Mutational analysis of a nanobody against an Hpt domain-containing protein

A phenylalanine in a loop near the start of the target chain stood out in the modelled binding site, where framework and CDR side chains of a 122-residue nanobody gathered around its ring. The target was an Hpt domain-containing protein from Cloacibacillus porcorum, possibly a single domain of it.

Target sequence: MGNAPLFEKMLCKFLTDQSFSEARKSFESCEWQSFMRNVHTLKGLSGNLSINVIYNTASQIVSLLRANDLEGAKALFPSLEEEYGAVSKAIGLAAEAD

Starting nanobody: QVQLQESGGGLVQAGGSLRLSCAASGNTSNILIMGWYRQAPGKERELVAGITARGSADYADSVKGRFTISRDNAKNTVYLQMNSLKPEDTAVYYCAVLKLILGRNTRLEIYWGQGTQVTVSS

Folding the sequences together gives this model.
Amino acid sequence: MGNAPLFEKMLCKFLTDQSFSEARKSFESCEWQSFMRNVHTLKGLSGNLSINVIYNTASQIVSLLRANDLEGAKALFPSLEEEYGAVSKAIGLAAEAD
Amino acid sequence: QVQLQESGGGLVQAGGSLRLSCAASGNTSNILIMGWYRQAPGKERELVAGITARGSADYADSVKGRFTISRDNAKNTVYLQMNSLKPEDTAVYYCAVLKLILGRNTRLEIYWGQGTQVTVSS
Repeated sequence: MGNAPLFEKMLCKFLTDQSFSEARKSFESCEWQSFMRNVHTLKGLSGNLSINVIYNTASQIVSLLRANDLEGAKALFPSLEEEYGAVSKAIGLAAEAD
Repeated sequence: QVQLQESGGGLVQAGGSLRLSCAASGNTSNILIMGWYRQAPGKERELVAGITARGSADYADSVKGRFTISRDNAKNTVYLQMNSLKPEDTAVYYCAVLKLILGRNTRLEIYWGQGTQVTVSS
């Protein structure tokens, strides 16, 4: 079966993108404009790759930040962390199995 | 579970064209990539082409410039236009989808169609 590499290769950009790690740093340092920019970039990447669970959560966070609902955005970030971790692990494991 | 229905295979002369279709039905949530693999007699199954929902496509080197993949998201259907066919393209062609399975054990799974024969005679 070792022919999955090209499908997983099409998802490799997700693993190498720094938007999530930069969003986490911005969140921890309370840099909210930087946080919004990085979550917005992650939203775009996830949408382009059809990773809807992350796209939807990232979209909600960006919308809340634009509406000046910082506490609402902060409340959703743990969900984004969990979703990103699970998806990036799944992509990484699939790529290594080849 | 997702079901895949392929069509469009057949016998064609070298230099000819065929168009394959594959419709996904059932549980079509979180399909990340749709595409085509092929398996010739005595060889391993190999990727031919894949496409994301937003239309980003990639191809095996052996088919670049001759094959075109496209996708209709409203119908969950992927197409493979095969032009300038060669005897070396003779194989069973399999529709494949890569799904993200969410839950306690989030993972990627690949699902296969039944295959359709493409035969290119000289």

All structures and binding outcomes described here were predicted by computation, and none was measured. Residues are numbered sequentially along each chain, not by an antibody scheme.

Initially, that phenylalanine, target Phe7, lay against binder Ile33, Tyr37, Leu47, Ala96, Leu98 and Ile110. CDR2 reached target Met10, Gly47 and Asn48, while CDR3 ran along the target helix bearing Ala86, Ala90, Ile91 and Ala94. Each trial mutated the baseline, meaning the best design so far, and was compared with it.

Trial 1 made L108W in CDR3, where the leucine had rested on target Ala90, Ile91 and Ala94. Predicted affinity decreased sharply, and the nanobody could not be placed reliably. Leucine probably fitted this shallow helical surface in a way that the bulky, rigid indole could not.

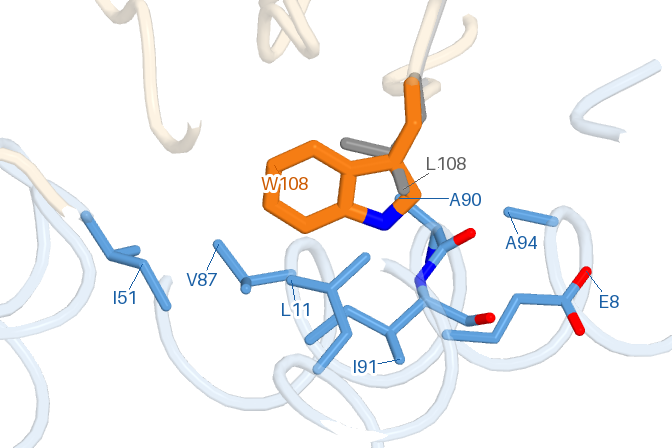
L108W, with the old side chain in gray, the new one in orange and target residues, including Ala90, Ile91 and Ala94, in blue. The close-ups each come from a single predicted structure, whose polar contacts are dashed; the discussion ignores those that don't recur across predictions.

Trial 2 tested T52P+L100P. Binder Thr52 in CDR2 had grazed target Met10 and Asn48, and Leu100 in CDR3 had grazed target Ile51 and Val87. The pair ranked far lower and gave no dependable binding geometry. Proline restricts the backbone and removes its amide hydrogen, so either mutation may have distorted its loop.

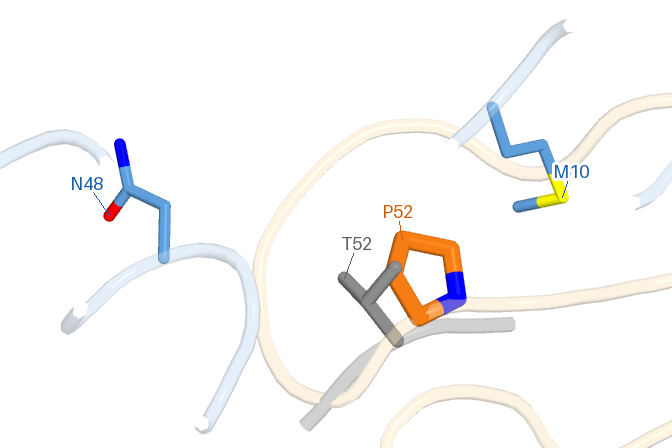
T52P beside target Met10 and Asn48.

In trial 3, T106I replaced a CDR3 threonine that sat against target Ala86. The variant came out behind in the prediction. Isoleucine kept that contact and also reached target Val87, so the contacts did not explain the decline.

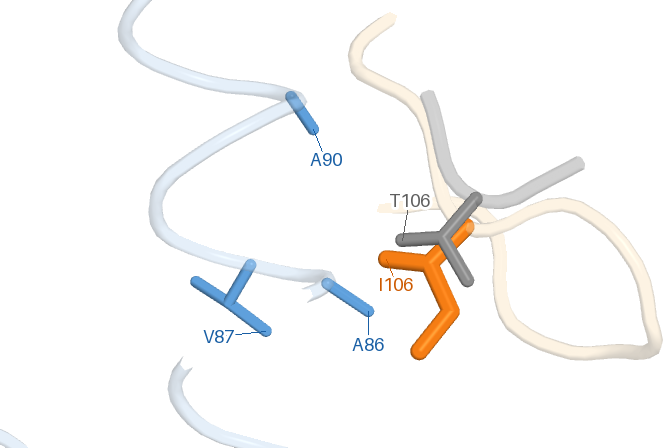
T106I with target Ala86, Val87 and Ala90.

Trial 4 introduced I110W at a CDR3 position touching target Phe7. This design was expected to be a weaker binder. The tryptophan hydrogen-bonded to target Asn3 instead, and the nanobody shifted. Binder Asn30 gained a hydrogen bond to the backbone of target Asn52, but binder Leu47, Asp58 and Ala96 lost their packing on target Leu6, Met10 and Phe7, respectively. The larger ring may have unsettled the hydrophobic cluster.

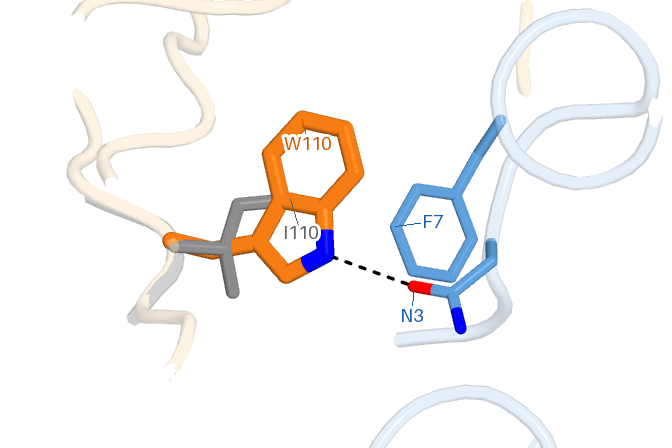
I110W near target Asn3 and Phe7.

Trial 5 combined G35L+T52R. Gly35 in CDR1 had made only marginal contact with target Phe7, as had binder Thr52 with target Met10 and Asn48. Predicted affinity was essentially unchanged, and the baseline was retained. The nanobody docked differently, however, with its Leu35 on target Ala90 and its Arg52 forming a salt bridge with target Glu96 and a hydrogen bond to the backbone of target Leu93. The tie therefore said little about whether either residue suited the original arrangement.

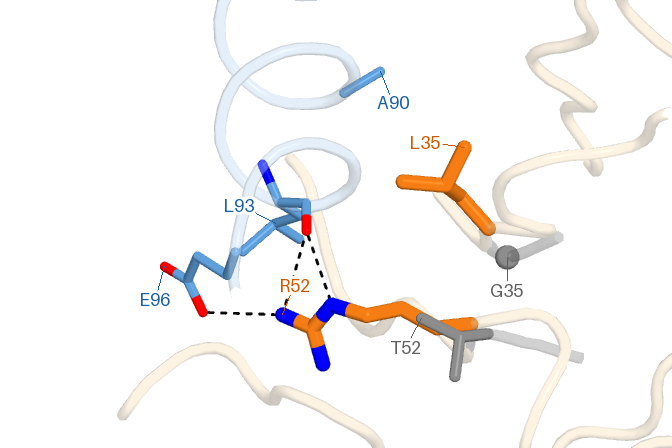
G35L+T52R with target Ala90, Leu93 and Glu96, the old binder superimposed on the new pose.

Trial 6 made R54L+L100S. Arg54 in CDR2 had lain against target Gly47 and Asn48, hydrogen-bonding to the latter, while binder Leu100 had skimmed target Ile51 and Val87. The design fell far behind in the prediction, and no credible complex emerged. Losing either the arginine's polar contact or the leucine's hydrophobic bulk could have been responsible.

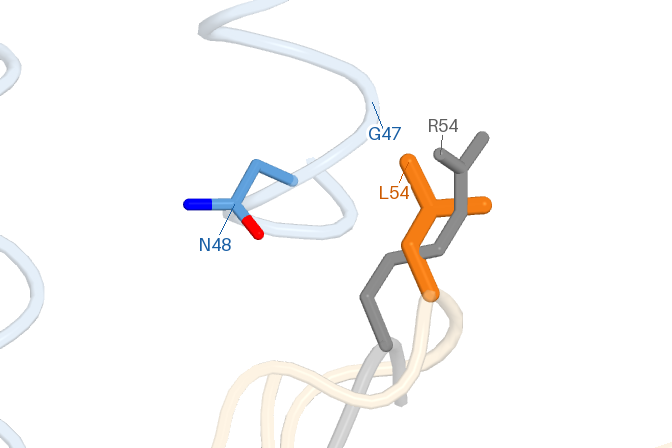
R54L next to target Gly47 and Asn48.

Trial 7 tested A57M in CDR2, where the alanine had lightly touched target Met10. Predicted affinity increased, and this design became the baseline. The methionine itself still only brushed that residue. Elsewhere, binder Tyr37 gained packing on target Leu6 and a hydrogen bond to the backbone of target Phe7, and binder Ser56 bonded to target Asn48. Binder Leu47, Leu108 and Ile110 drew away from target Leu6, Ala90 and Phe7, respectively. The benefit was probably indirect, arising from a small adjustment in how the nanobody sat.

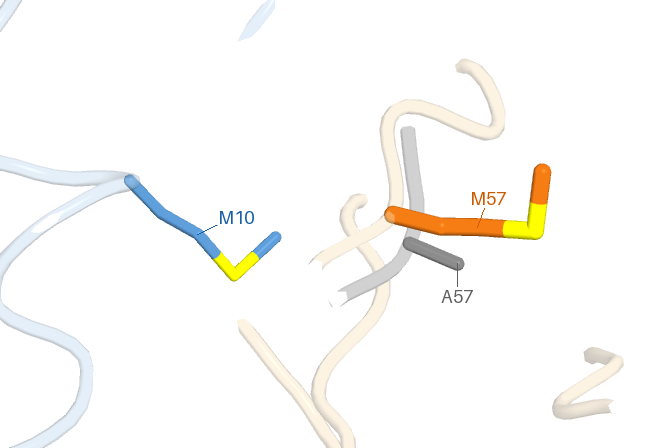
A57M alongside target Met10.

In trial 8, G50W replaced a CDR2 glycine at the fringe of target Phe7 and Met10. The variant ranked far below the A57M baseline and had no reliable placement. There was probably too little room for an indole so near the center of the interface.

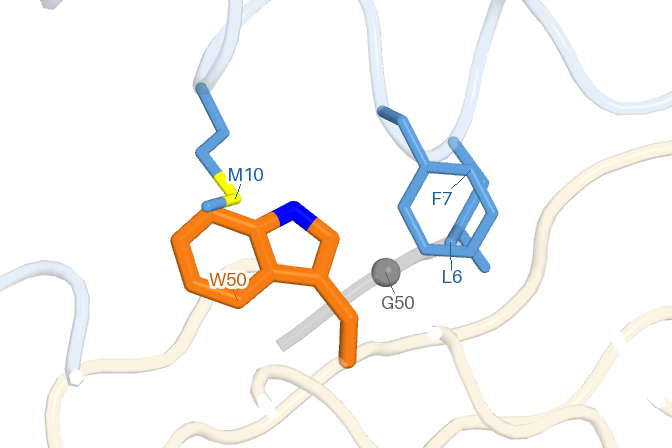
G50W with target Leu6, Phe7 and Met10.

Trial 9 made I33S in CDR1, where the isoleucine had nestled among target Phe7, Met10 and Leu11. A large decrease in predicted affinity followed. The nanobody shifted, leaving the serine against target Leu6, and binder Tyr37 and Leu47 both lost their hold on target Phe7. This suggested that the isoleucine anchored the hydrophobic cluster, a role that a small polar side chain could not fill.

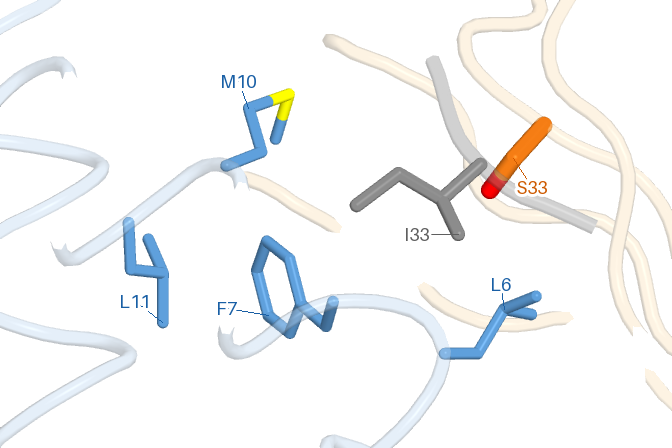
I33S among target Leu6, Phe7, Met10 and Leu11.

Trial 10 combined G35H+L100F, changing the glycine that bordered target Phe7 and the leucine that bordered target Ile51 and Val87. The result was expected to be a much weaker binder. No trustworthy complex was obtained. Both mutations added rings and might have caused crowding, but their effects could not be separated.

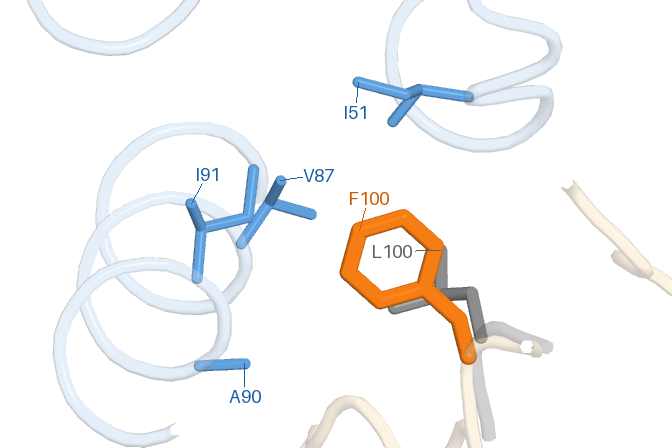
L100F with target Ile51, Val87, Ala90 and Ile91.

Trial 11 tested I31Q+D58Y. In the baseline, Ile31 in CDR1 just reached target Ser50, while Asp58 in CDR2 lay against target Lys9 and Met10 and formed a salt bridge with the lysine. The pair ranked far lower. The glutamine found no consistent partner, and binder Arg54 lost a hydrogen bond to the backbone of target Gly47. The tyrosine kept the aspartate's packing but offered the lysine a neutral hydrogen bond, so the lost charge pairing may have contributed.

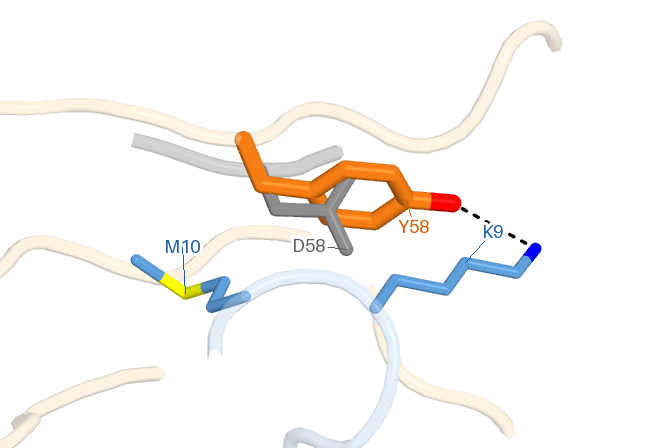
D58Y beside target Lys9 and Met10.

Trial 12 tested L32W+D58E. Leu32 in CDR1 by then made only glancing contact with target Leu49, Ser50 and Ile51, and binder Asp58 was paired with target Lys9. The design came out ahead in the prediction, and both mutations joined A57M in the baseline. The tryptophan spread across target Leu11, Ser50, Ile51 and Ile91 and hydrogen-bonded to the backbone of target Leu49. The glutamate met target Phe7, Lys9 and Met10, exchanging the salt bridge for hydrogen bonds to the backbone of the last two. Among other adjustments, binder Tyr37 traded target Leu6 for Ala4 and Pro5, and binder Ile33 left target Leu11. The indole plausibly filled an underused hydrophobic patch while the longer acid reached the main chain, although neither mutation was tested alone.

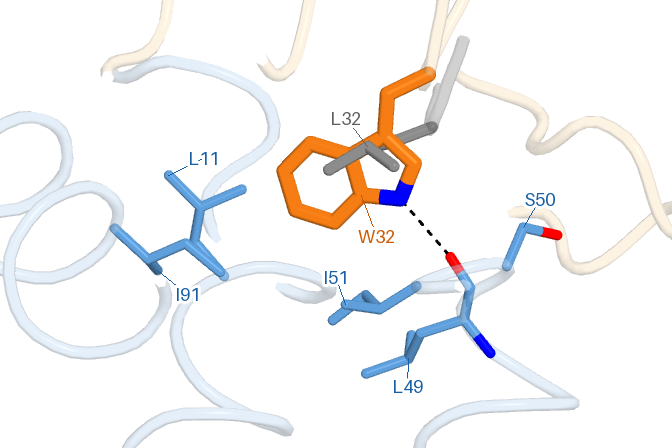
L32W with target Leu11, Leu49, Ser50, Ile51 and Ile91.

In trial 13, G35Y+L108G altered the glycine at the edge of target Phe7 and the leucine resting on target Ile91 and Ala94. Predicted affinity decreased steeply, with no well-defined binding mode. The tyrosine may have crowded the phenylalanine, and the new glycine removed a hydrophobic side chain from the helix contact. Either might have sufficed.

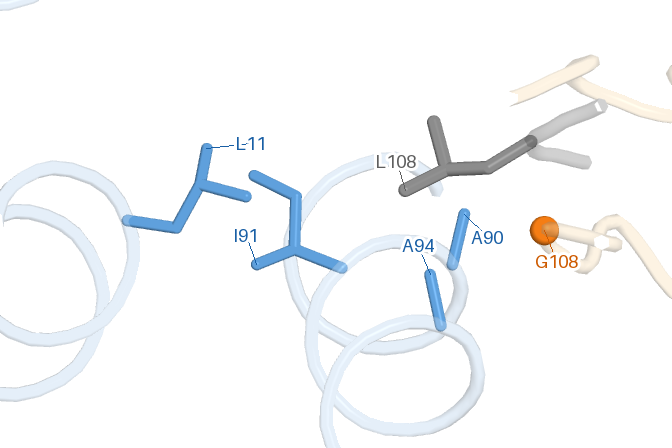
L108G near target Leu11, Ala90, Ile91 and Ala94.

Trial 14 made E58Y, replacing the glutamate that touched target Phe7 and bonded to the backbone of target Lys9 and Met10. The variant ranked lower. Tyrosine still lay against the lysine and methionine but formed neither bond. Despite some gains elsewhere, binder Trp32 lost target Ile91 and binder Tyr59 lost its hydrogen bond to target Lys9. Together with trial 11, this suggested that an acid suited the position better than an aromatic ring.

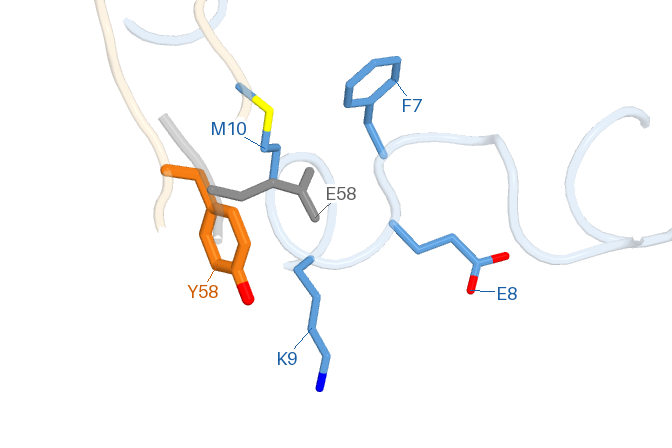
E58Y with target Phe7, Glu8, Lys9 and Met10.

Trial 15 introduced A53Y at a CDR2 alanine in slight contact with target Ser50. It came out far behind in the prediction. The tyrosine engaged the serine no more closely, and although binder Trp112 reached target Met1, target Lys9 lost its hydrogen bond to binder Tyr59 and its salt bridge with binder Asp61. Accommodating the ring may have disturbed CDR2 and the segment following it.

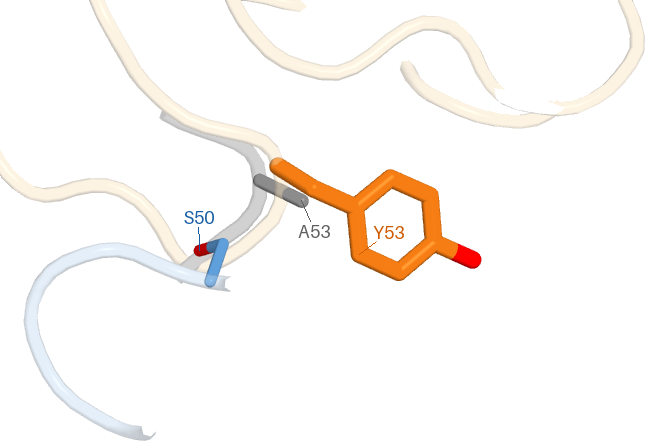
A53Y next to target Ser50.

Trial 16 combined T106M+R107W in CDR3, where the threonine had rested on target Ala86 and the arginine had scarcely reached target Ala90. A much weaker binder was predicted. The methionine added target Val87, the tryptophan remained peripheral, and binder Leu108 regained target Ala90. As in trial 3, the contacts did not account for the loss.

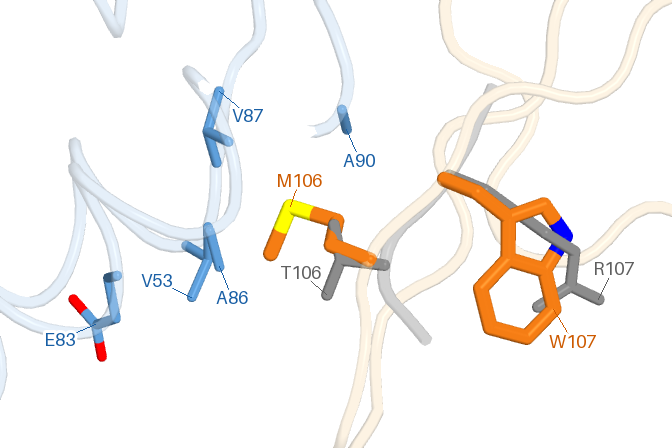
T106M+R107W with target Val53, Glu83, Ala86, Val87 and Ala90.

Trial 17 tested R54I+L102Y. Binder Arg54 then hydrogen-bonded to target Asn52 and, through its own backbone, to target Ser50, while Leu102 in CDR3 lay on target Val53. The design ranked far lower. The isoleucine sat against target Asn48 without those bonds, and the tyrosine extended to target Glu83. Binder Leu100 packed more closely, but binder Trp32 lost its hydrogen bond and moved from target Ser50 and Ile51 onto Leu49. The arginine may have helped align the nanobody with this target loop, though it was never replaced alone.

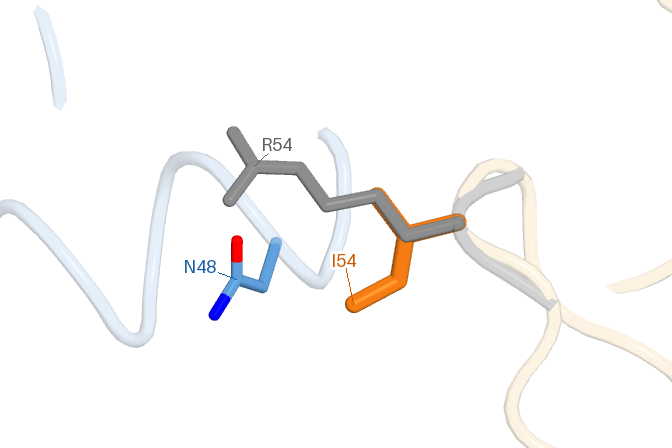
R54I beside target Asn48, the old binder superimposed on the new pose.

The best design overall was that of trial 12, carrying L32W+A57M+D58E. It ranked far higher than the starting nanobody, and its interface was predicted with moderate confidence.

Final nanobody: QVQLQESGGGLVQAGGSLRLSCAASGNTSNIWIMGWYRQAPGKERELVAGITARGSMEYADSVKGRFTISRDNAKNTVYLQMNSLKPEDTAVYYCAVLKLILGRNTRLEIYWGQGTQVTVSS

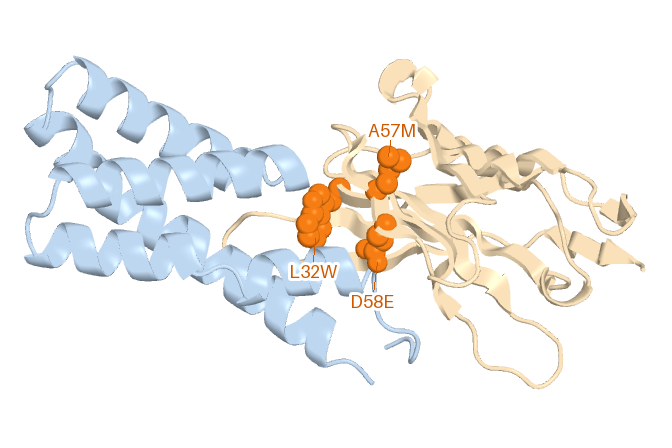
The final complex, with the target in pale blue, the binder in pale orange and the side chains that differ from the start as orange spheres.

Overall, the predictions favored a hydrophobic cradle for target Phe7 and Met10, with binder Ile33 touching both and binder Tyr37, Leu47 and Leu98 around the ring. Beside it, they favored tryptophan at binder position 32, spanning target Leu11, Ile51 and Ile91, together with glutamate at 58, bonded to the target backbone. Methionine at binder position 57 helped, apparently indirectly. The preferred design also held polar links from binder Tyr59 and Asp61 to target Lys9 and from binder Arg54 to target Ser50 and Asn52, and kept the medium-sized aliphatic Leu108 on the target helix.

The predictions disfavored serine at binder position 33, large aromatics at 50, 53, 58, 108 and 110, and larger hydrophobic residues in place of Thr106, even when these added contacts. Rings at binder position 35 and replacements of Arg54 or Leu100 also fared poorly, although that evidence came only from paired mutations. Added bulk appeared useful where there was hydrophobic target surface left to cover and the existing hold on target Phe7 and Lys9 was preserved.